The target is a DUF3006 family protein from Psychrobacillus, possibly just one domain of it.

Target sequence: MKKTYTLDRFDNFFGVFLLRSDESEQLLIPNGLIDNSIKEGDIVEIQKTEYSYDIALLKEETEQIKDKESSLLDQLKNNK

Starting nanobody, numbered sequentially along the chain: QVQLQESGGGLVQAGGSLRLSCTYSGQISDILVLGWFRQAPGKERETVATILRRSGVPQYADAVKGRFTISRDNAKDTVYLEMNSLKPEDTAVYYCASMKFTLGNSGWDNWGQGTQVTVSS

Predicted starting complex, target first:
């Protein structure tokens, strides 16, 4: 079973992942089990393995969200 | 279910040391992370240290790095917190907790009753 999350933030102990279909659901994954290439704001697909998690970056979806956010910020700066 | 029981708290002078123990039992194969927490009067409970049950990789709050060591002994189903160079600010009730390995909502699912640590100046 695979689910899609956004990596919302890191704290000293965990990466906090929010379920994309319902952001009231949080998955806490110990920092040591998260590859260093995964950054805050990334959209990922996660499944359990026997002893850990497989976390796969959804690169196209991540880039699309970043592009939308950049366009919105530009619109807000130009509007009064 | 997982049951957790702390021991080893007490009164110690500043600069002293204590070692806390937490024995866990029940469905222990479900445990992903073990942790030590503390709560001082009038303050929010805070994470002190965590350890991955299988690999033994630890993490620490900034306030305790270099002074506290978390470890576990899987043969004894016990997690430890060795506290050195204790300060009055370390005075709190210390709790052991466990987090299940899950793909749903995560949280610290099971808690011990706590053990008091008092550091006198």
């Amino acid at each position: 079973m695979k689910k899609t999350y956004t990596l919302d933030r890191f704290d000293n102990f965990f990466g906090v992942f929010l379920l994309r279909s319902d952001e009231s659901e949080q998955l806490l994954i110990p920092n040591g089990l998260i590859d260093n290439s995964i950054k805050e704001g990334d959209i990922v697909e996660i499944q359990k393995t026997e002893y850990s998690y497989d976390i796969a970056l959804l690169k196209e979806e991540t880039e699309q969200i970043k592009d939308k956010e950049s366009s919105l910020l530009d619109q807000l700066k130009n509007n009064k | 279910q997982v049951q957790l029981q702390e021991s080893g708290g007490g009164l110690v002078q500043a600069g002293g040391s204590l070692r806390l123990s937490c024995t866990y039992s029940g469905q222990i194969s479900d445990i992903l992370v073990l942790g030590w927490f503390r709560q001082a009067p009038g303050k929010e409970r805070e994470t002190v240290a965590t350890i991955l049950r299988r690999s033994g990789v630890p993490q620490y709050a900034d306030a305790v790095k270099g002074r506290f060591t978390i470890s576990r002994d899987n043969a004894k189903d016990t997690v430890y917190l060795e506290m050195n160079s204790l300060k009055p600010e370390d005075t709190a009730v210390y709790y052991c907790a466990s987090m299940k390995f899950t793909l749903g909502n995560s949280g610290w699912d099971n808690w011990g009753q706590g053990t008091q640590v008092t550091v006198s100046s």

All structures and effects on binding described here are computed, and none has been tested experimentally.

The first candidate combines the binder mutations L52→N in CDR2 with F101→S and S106→T in CDR3. L52 rests against target P30 and L33. F101 lies among target K48, Y51, S52 and Y53, while S106 touches target L27 and L28 and hydrogen-bonds to the backbone at Q26 and L28. Predicted binding is much weaker, and no reliable pose emerges. Replacing large hydrophobic side chains with small polar ones is a plausible cause, though the mutations cannot be separated.

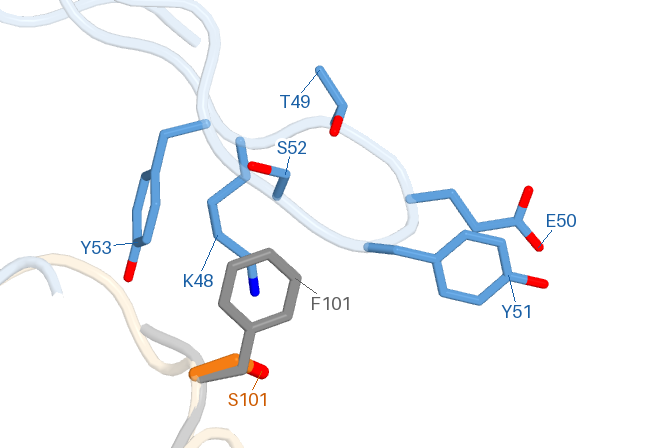
F101→S, overlaid on the earlier pose near target K48 and Y51 to Y53, with the old side chain gray, the new one orange and target residues blue. Dashes in these pictures mark polar contacts in a single prediction; the discussion ignores those that don't recur across predictions.

Still on the starting design, N105→D changes a CDR3 residue that touches target E25 and hydrogen-bonds to the backbone of Q26. The mutation is predicted to be harmless but no help, so the baseline stays. Aspartate keeps both interactions, suggesting that a short polar side chain fits here even when charged.

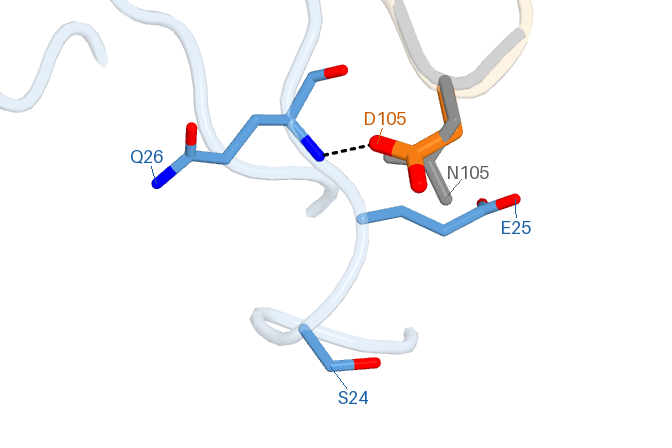
N105→D beside target S24, E25 and Q26.

I31→L alters a CDR1 residue with no persistent target contact. It is predicted to impair binding and is dropped. Leucine makes no steady contact either, so the contacts offer no explanation.

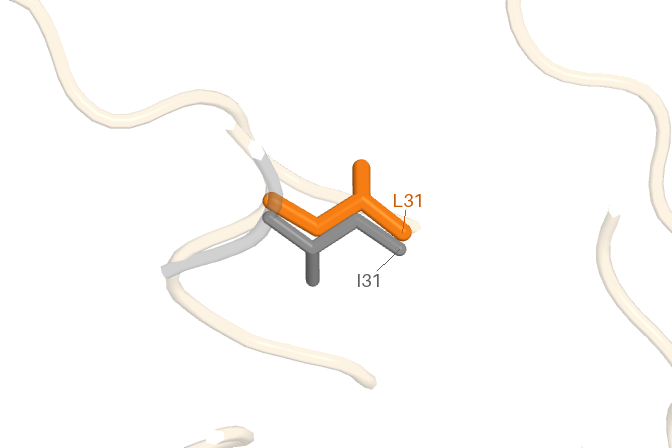
I31→L, with no target residue close enough to show.

Next, L32→D in CDR1 is paired with R54→Q in CDR2. The leucine sits against target P30 and the arginine against target Y51. The modelled interface deteriorates sharply, leaving no dependable pose. A carboxylate next to a nonpolar proline ring is likely to be costly, but R54→Q may contribute too.

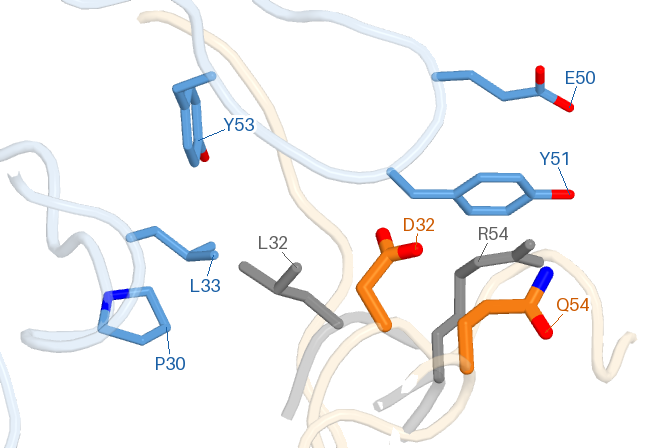
R54→Q and L32→D near target P30, L33, Y51 and Y53.

Another candidate carries R54→K, L103→V and S106→A. R54 touches target Y51, and S106 bonds to the target strand at Q26 and L28. L103 in CDR3 nestles among target M1, K3, I46, Q47, K48 and Y53, with a backbone hydrogen bond to Y5. Predicted binding is far weaker, again without a trustworthy pose. Valine may be too short for its site, and alanine lacks serine's hydroxyl.

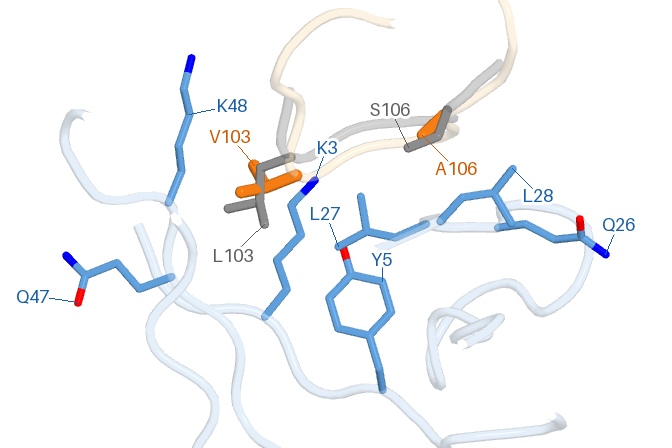
L103→V and S106→A with target K3, Y5, Q26 to L28, Q47 and K48.

R54→M, F101→M and L103→Q all change residues that meet the target's K48 to Y53 stretch. Together they are predicted to weaken binding. M54 still touches target Y51, and M101 keeps the phenylalanine's neighbors but loses its backbone bond to K48. Q103 hydrogen-bonds to target K3, Y5, I46 and K48, and binder Y60 and D62 gain bonds to target N12. The extra bonds may not repay the loss of hydrophobic packing at 103.

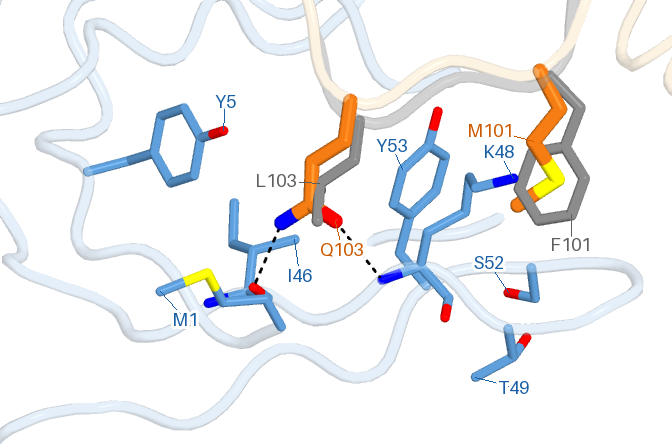
L103→Q and F101→M among target Y5, I46, K48 and Y53.

R54→S, on its own, shortens the side chain lying against target Y51. Predicted binding is stronger, and this becomes the baseline. Serine has no steady contact in this model, and binder L103 loses its backbone bond to target Y5, so the contacts do not account for the gain. Perhaps a long, flexible side chain costs more here than it contributes.

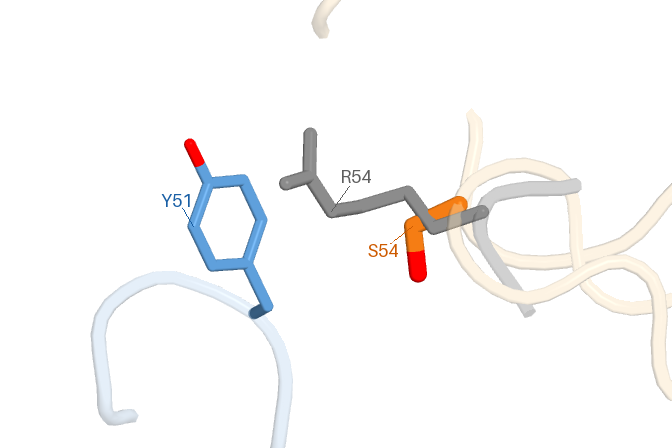
R54→S next to target Y51.

On that baseline come V33→L, F101→P and L103→M. V33 in CDR1 touches target P30, F101 lies along target K48 and Y51 to Y53, and L103 now meets target K3, Y5, I46, K48 and Y53. The modelled interface improves, and all three mutations carry forward. Binder L33 reaches target F14 as well as P30. P101 stays against target K48, Y51 and Y53 without the backbone bond to K48, and M103 trades target Y53 for Q47. Binder Y60 also gains a backbone bond to target N12. Fuller packing at 33 or a loop stiffened by proline could explain the result, but neither is isolated.

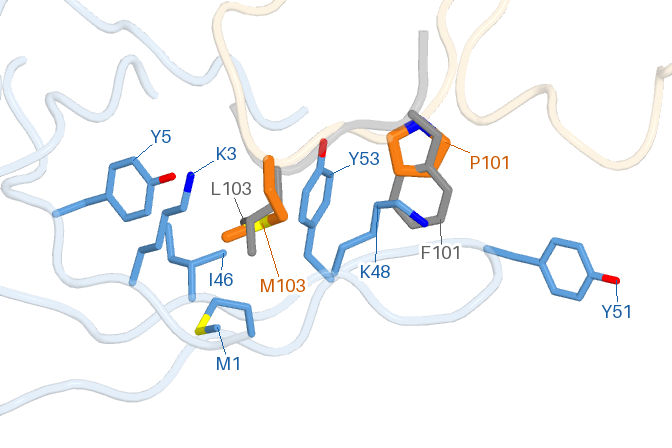
L103→M and F101→P with target K3, Y5, I46, K48, Y51 and Y53.

Q59→H changes a CDR2 neighbor of target F13, and S106→E changes the serine bonded to target Q26 and L28. The pair is predicted to be harmful. H59 keeps target F13 and adds N31, whereas E106 loses steady contact altogether. The lost pairing with the target strand is the likelier cause.

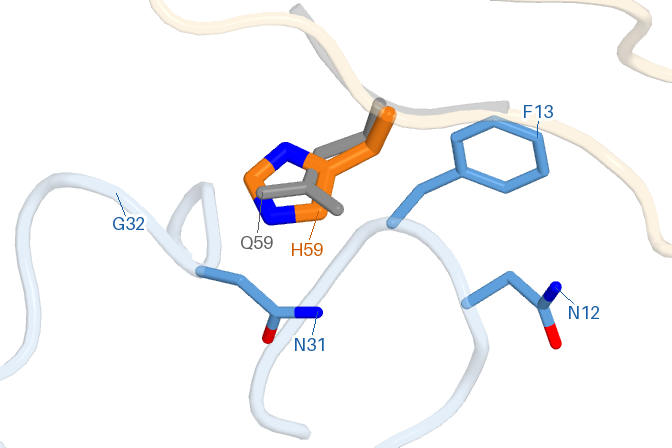
Q59→H near target N12, F13, N31 and G32.

L32→A trims a residue now touching target P30 and L33, while P101→L replaces the proline against target K48, Y51 and Y53. Predicted binding is weaker. L101 keeps those neighbors and adds target S52, but A32 no longer holds any contact. Lost hydrophobic coverage at 32 may outweigh the addition, or the proline's rigidity may be missed.

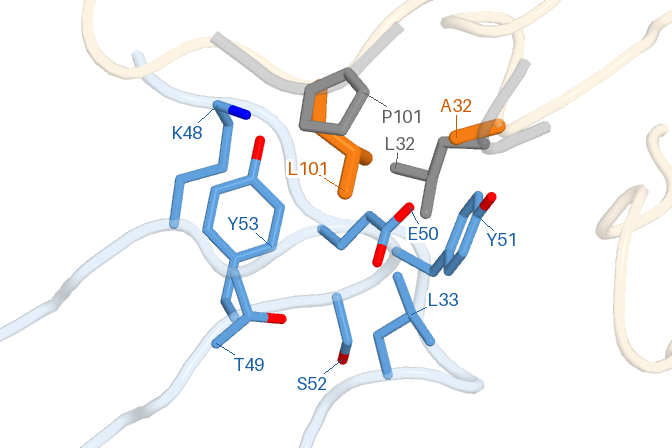
P101→L and L32→A near target L33, K48 and Y51 to Y53.

L34→F in CDR1 and G107→E in CDR3 both alter residues without lasting target contacts. They are predicted to strengthen binding and join the baseline. Neither new side chain engages the target steadily. Binder D30 gains contact with target E50, while binder L32, M103 and S106 lose target L33, I46 and L27, respectively. The benefit is probably indirect, perhaps through the way the loops are supported.

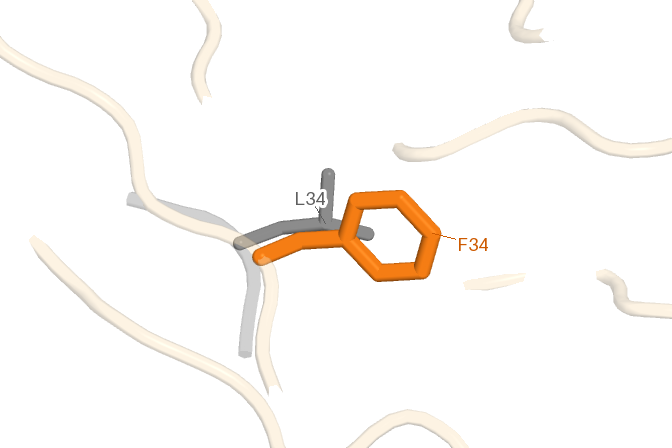
L34→F, with no target residue near enough to be drawn.

The next candidate has S29→M, T50→H and W108→F. S29 in CDR1 grazes target E50 and Y51, T50 in CDR2 rests on target F13, and W108 in CDR3 on target F14. These mutations are predicted to impair binding severely. M29 only brushes target Y51, H50 meets both target phenylalanines, and F108 hardly reaches F14. Binder Y60 also loses its bond to target N12. Crowding at 50 and a smaller ring at 108 are both plausible causes.

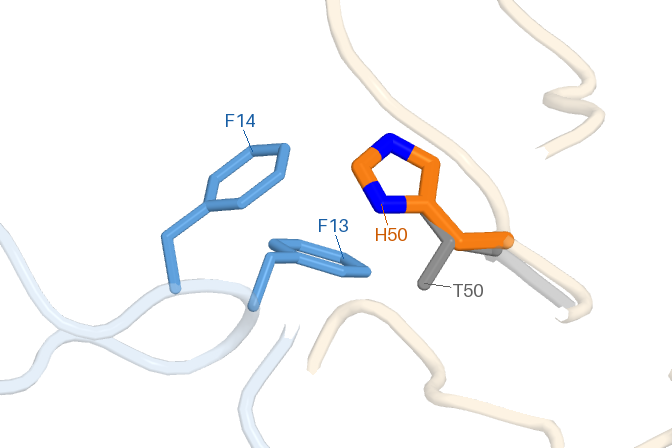
T50→H against target F13 and F14.

L52→P replaces the leucine covering target P30, G32 and L33. Predicted binding is much weaker. Proline makes no stable contact, and binder Y60 loses target N12 while binder L32 and P101 lose target S52. This single mutation probably both uncovers a hydrophobic patch and distorts CDR2.

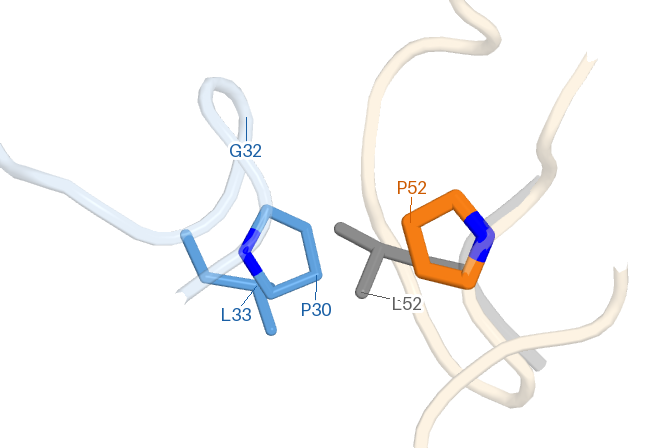
L52→P beside target P30, G32 and L33.

T50→A, R53→K and S54→R all fall in CDR2. T50 touches target F13, R53 skims target Y51, and S54 now rests against that tyrosine too. The modelled interface deteriorates greatly. A50 and R54 keep their partners, but K53 loses its contact, and binder L32 and P101 pull away from target S52. Restoring arginine at 54 undoes an earlier predicted gain, which may be part of the reason.

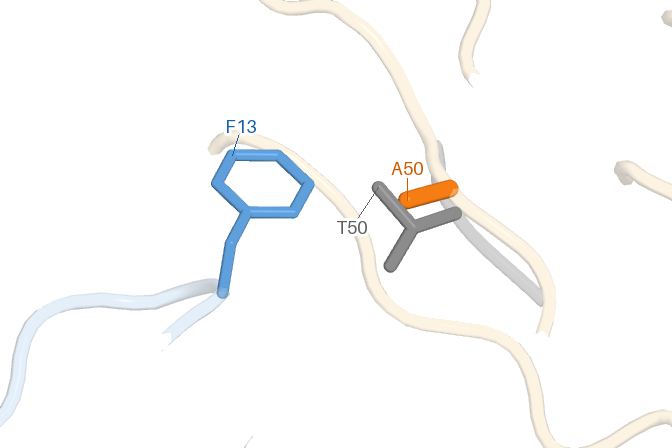
T50→A next to target F13.

I31→L, L33→V and N105→V come together. I31 lightly touches target Y51, binder L33 spans target F14 and P30, and N105 touches target E25 and bonds to the Q26 backbone. The combination is predicted to weaken binding. L31 changes little, V33 no longer reaches target F14, and V105 keeps E25 but loses the hydrogen bond. Any of these could contribute, since I31→L was unfavorable alone.

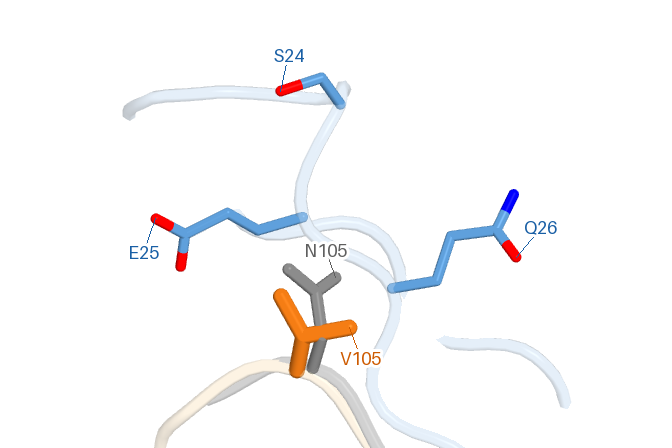
N105→V with target S24, E25 and Q26.

N105→L changes only that asparagine, the partner of target E25 and Q26. It is predicted to be harmful. Leucine merely grazes Q26, with no hydrogen bond. Given that aspartate was tolerated, the position seems to need a short polar group.

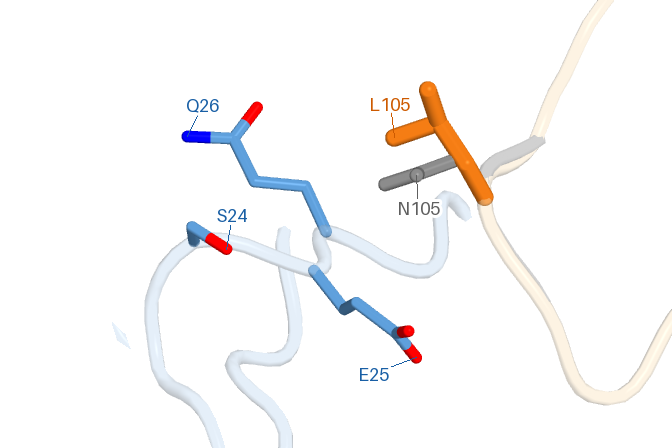
N105→L alongside target S24, E25 and Q26.

T50→K replaces the threonine against target F13. Predicted binding is far weaker, and no credible pose is found. A long, charged side chain probably cannot fit against this aromatic surface.

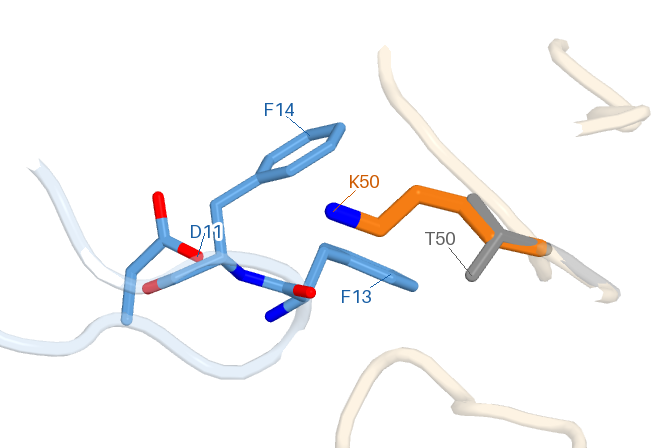
T50→K, overlaid on the earlier pose near target D11, F13 and F14.

D30→E, L33→I and S54→R change the binder residues touching target E50, the F14 and P30 pair, and Y51, respectively. They are predicted to impair binding substantially. E30 loses its contact, while I33 and R54 keep theirs. Binder L32 and P101 again lose target S52, as in the other candidate that restores R54, hinting that arginine disturbs the fit along this target loop.

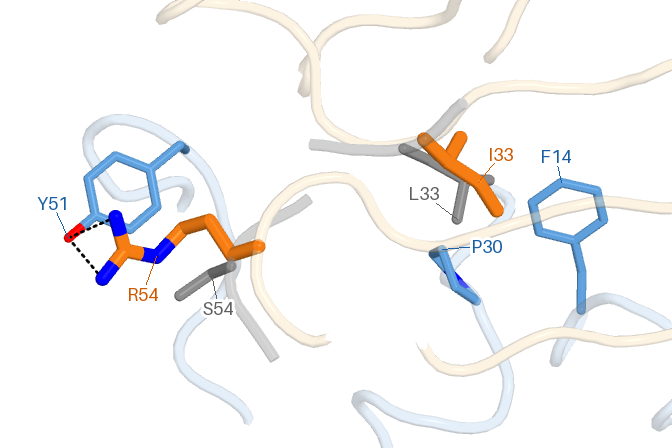
L33→I and S54→R with target F14, P30 and Y51.

The best design overall carries V33→L, L34→F, R54→S, F101→P, L103→M and G107→E. Its predicted binding is much stronger than the starting nanobody's, and its interface is modelled with confidence.

Final sequence: QVQLQESGGGLVQAGGSLRLSCTYSGQISDILLFGWFRQAPGKERETVATILRSSGVPQYADAVKGRFTISRDNAKDTVYLEMNSLKPEDTAVYYCASMKPTMGNSEWDNWGQGTQVTVSS

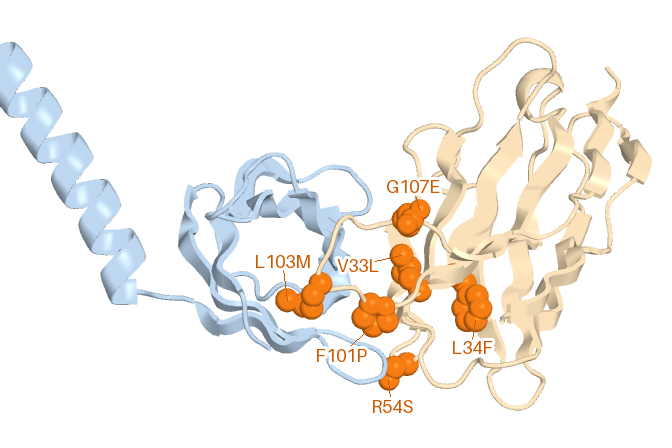
The final complex, with the target pale blue, the binder pale orange and side chains that differ from the start as orange spheres.

Against this target, the predictions favor hydrophobic cover for F13, F14, P30 and L33. The binder supplies it with leucines at 32, 33 and 52, along with M99 and W108, and keeps a compact threonine at 50 against target F13. In CDR3, the favored design has proline at 101 against the target's K48 to Y53 stretch and methionine at 103 against target K3, Y5, Q47 and K48, although these arrived together. Beside the target's E25 to L28 strand, the predictions favor hydrogen bonding from asparagine or aspartate at 105 and serine at 106. They also prefer serine to arginine at 54, and F34 with E107 as a pair away from direct contact.

The clearest things to avoid, each predicted to be harmful alone, are lysine at 50, proline at 52, and leucine at 31 or 105. Shrinking or charging L32, replacing S106 and putting a shorter or polar residue at 103 also look unfavorable, but that evidence comes only from combined mutations.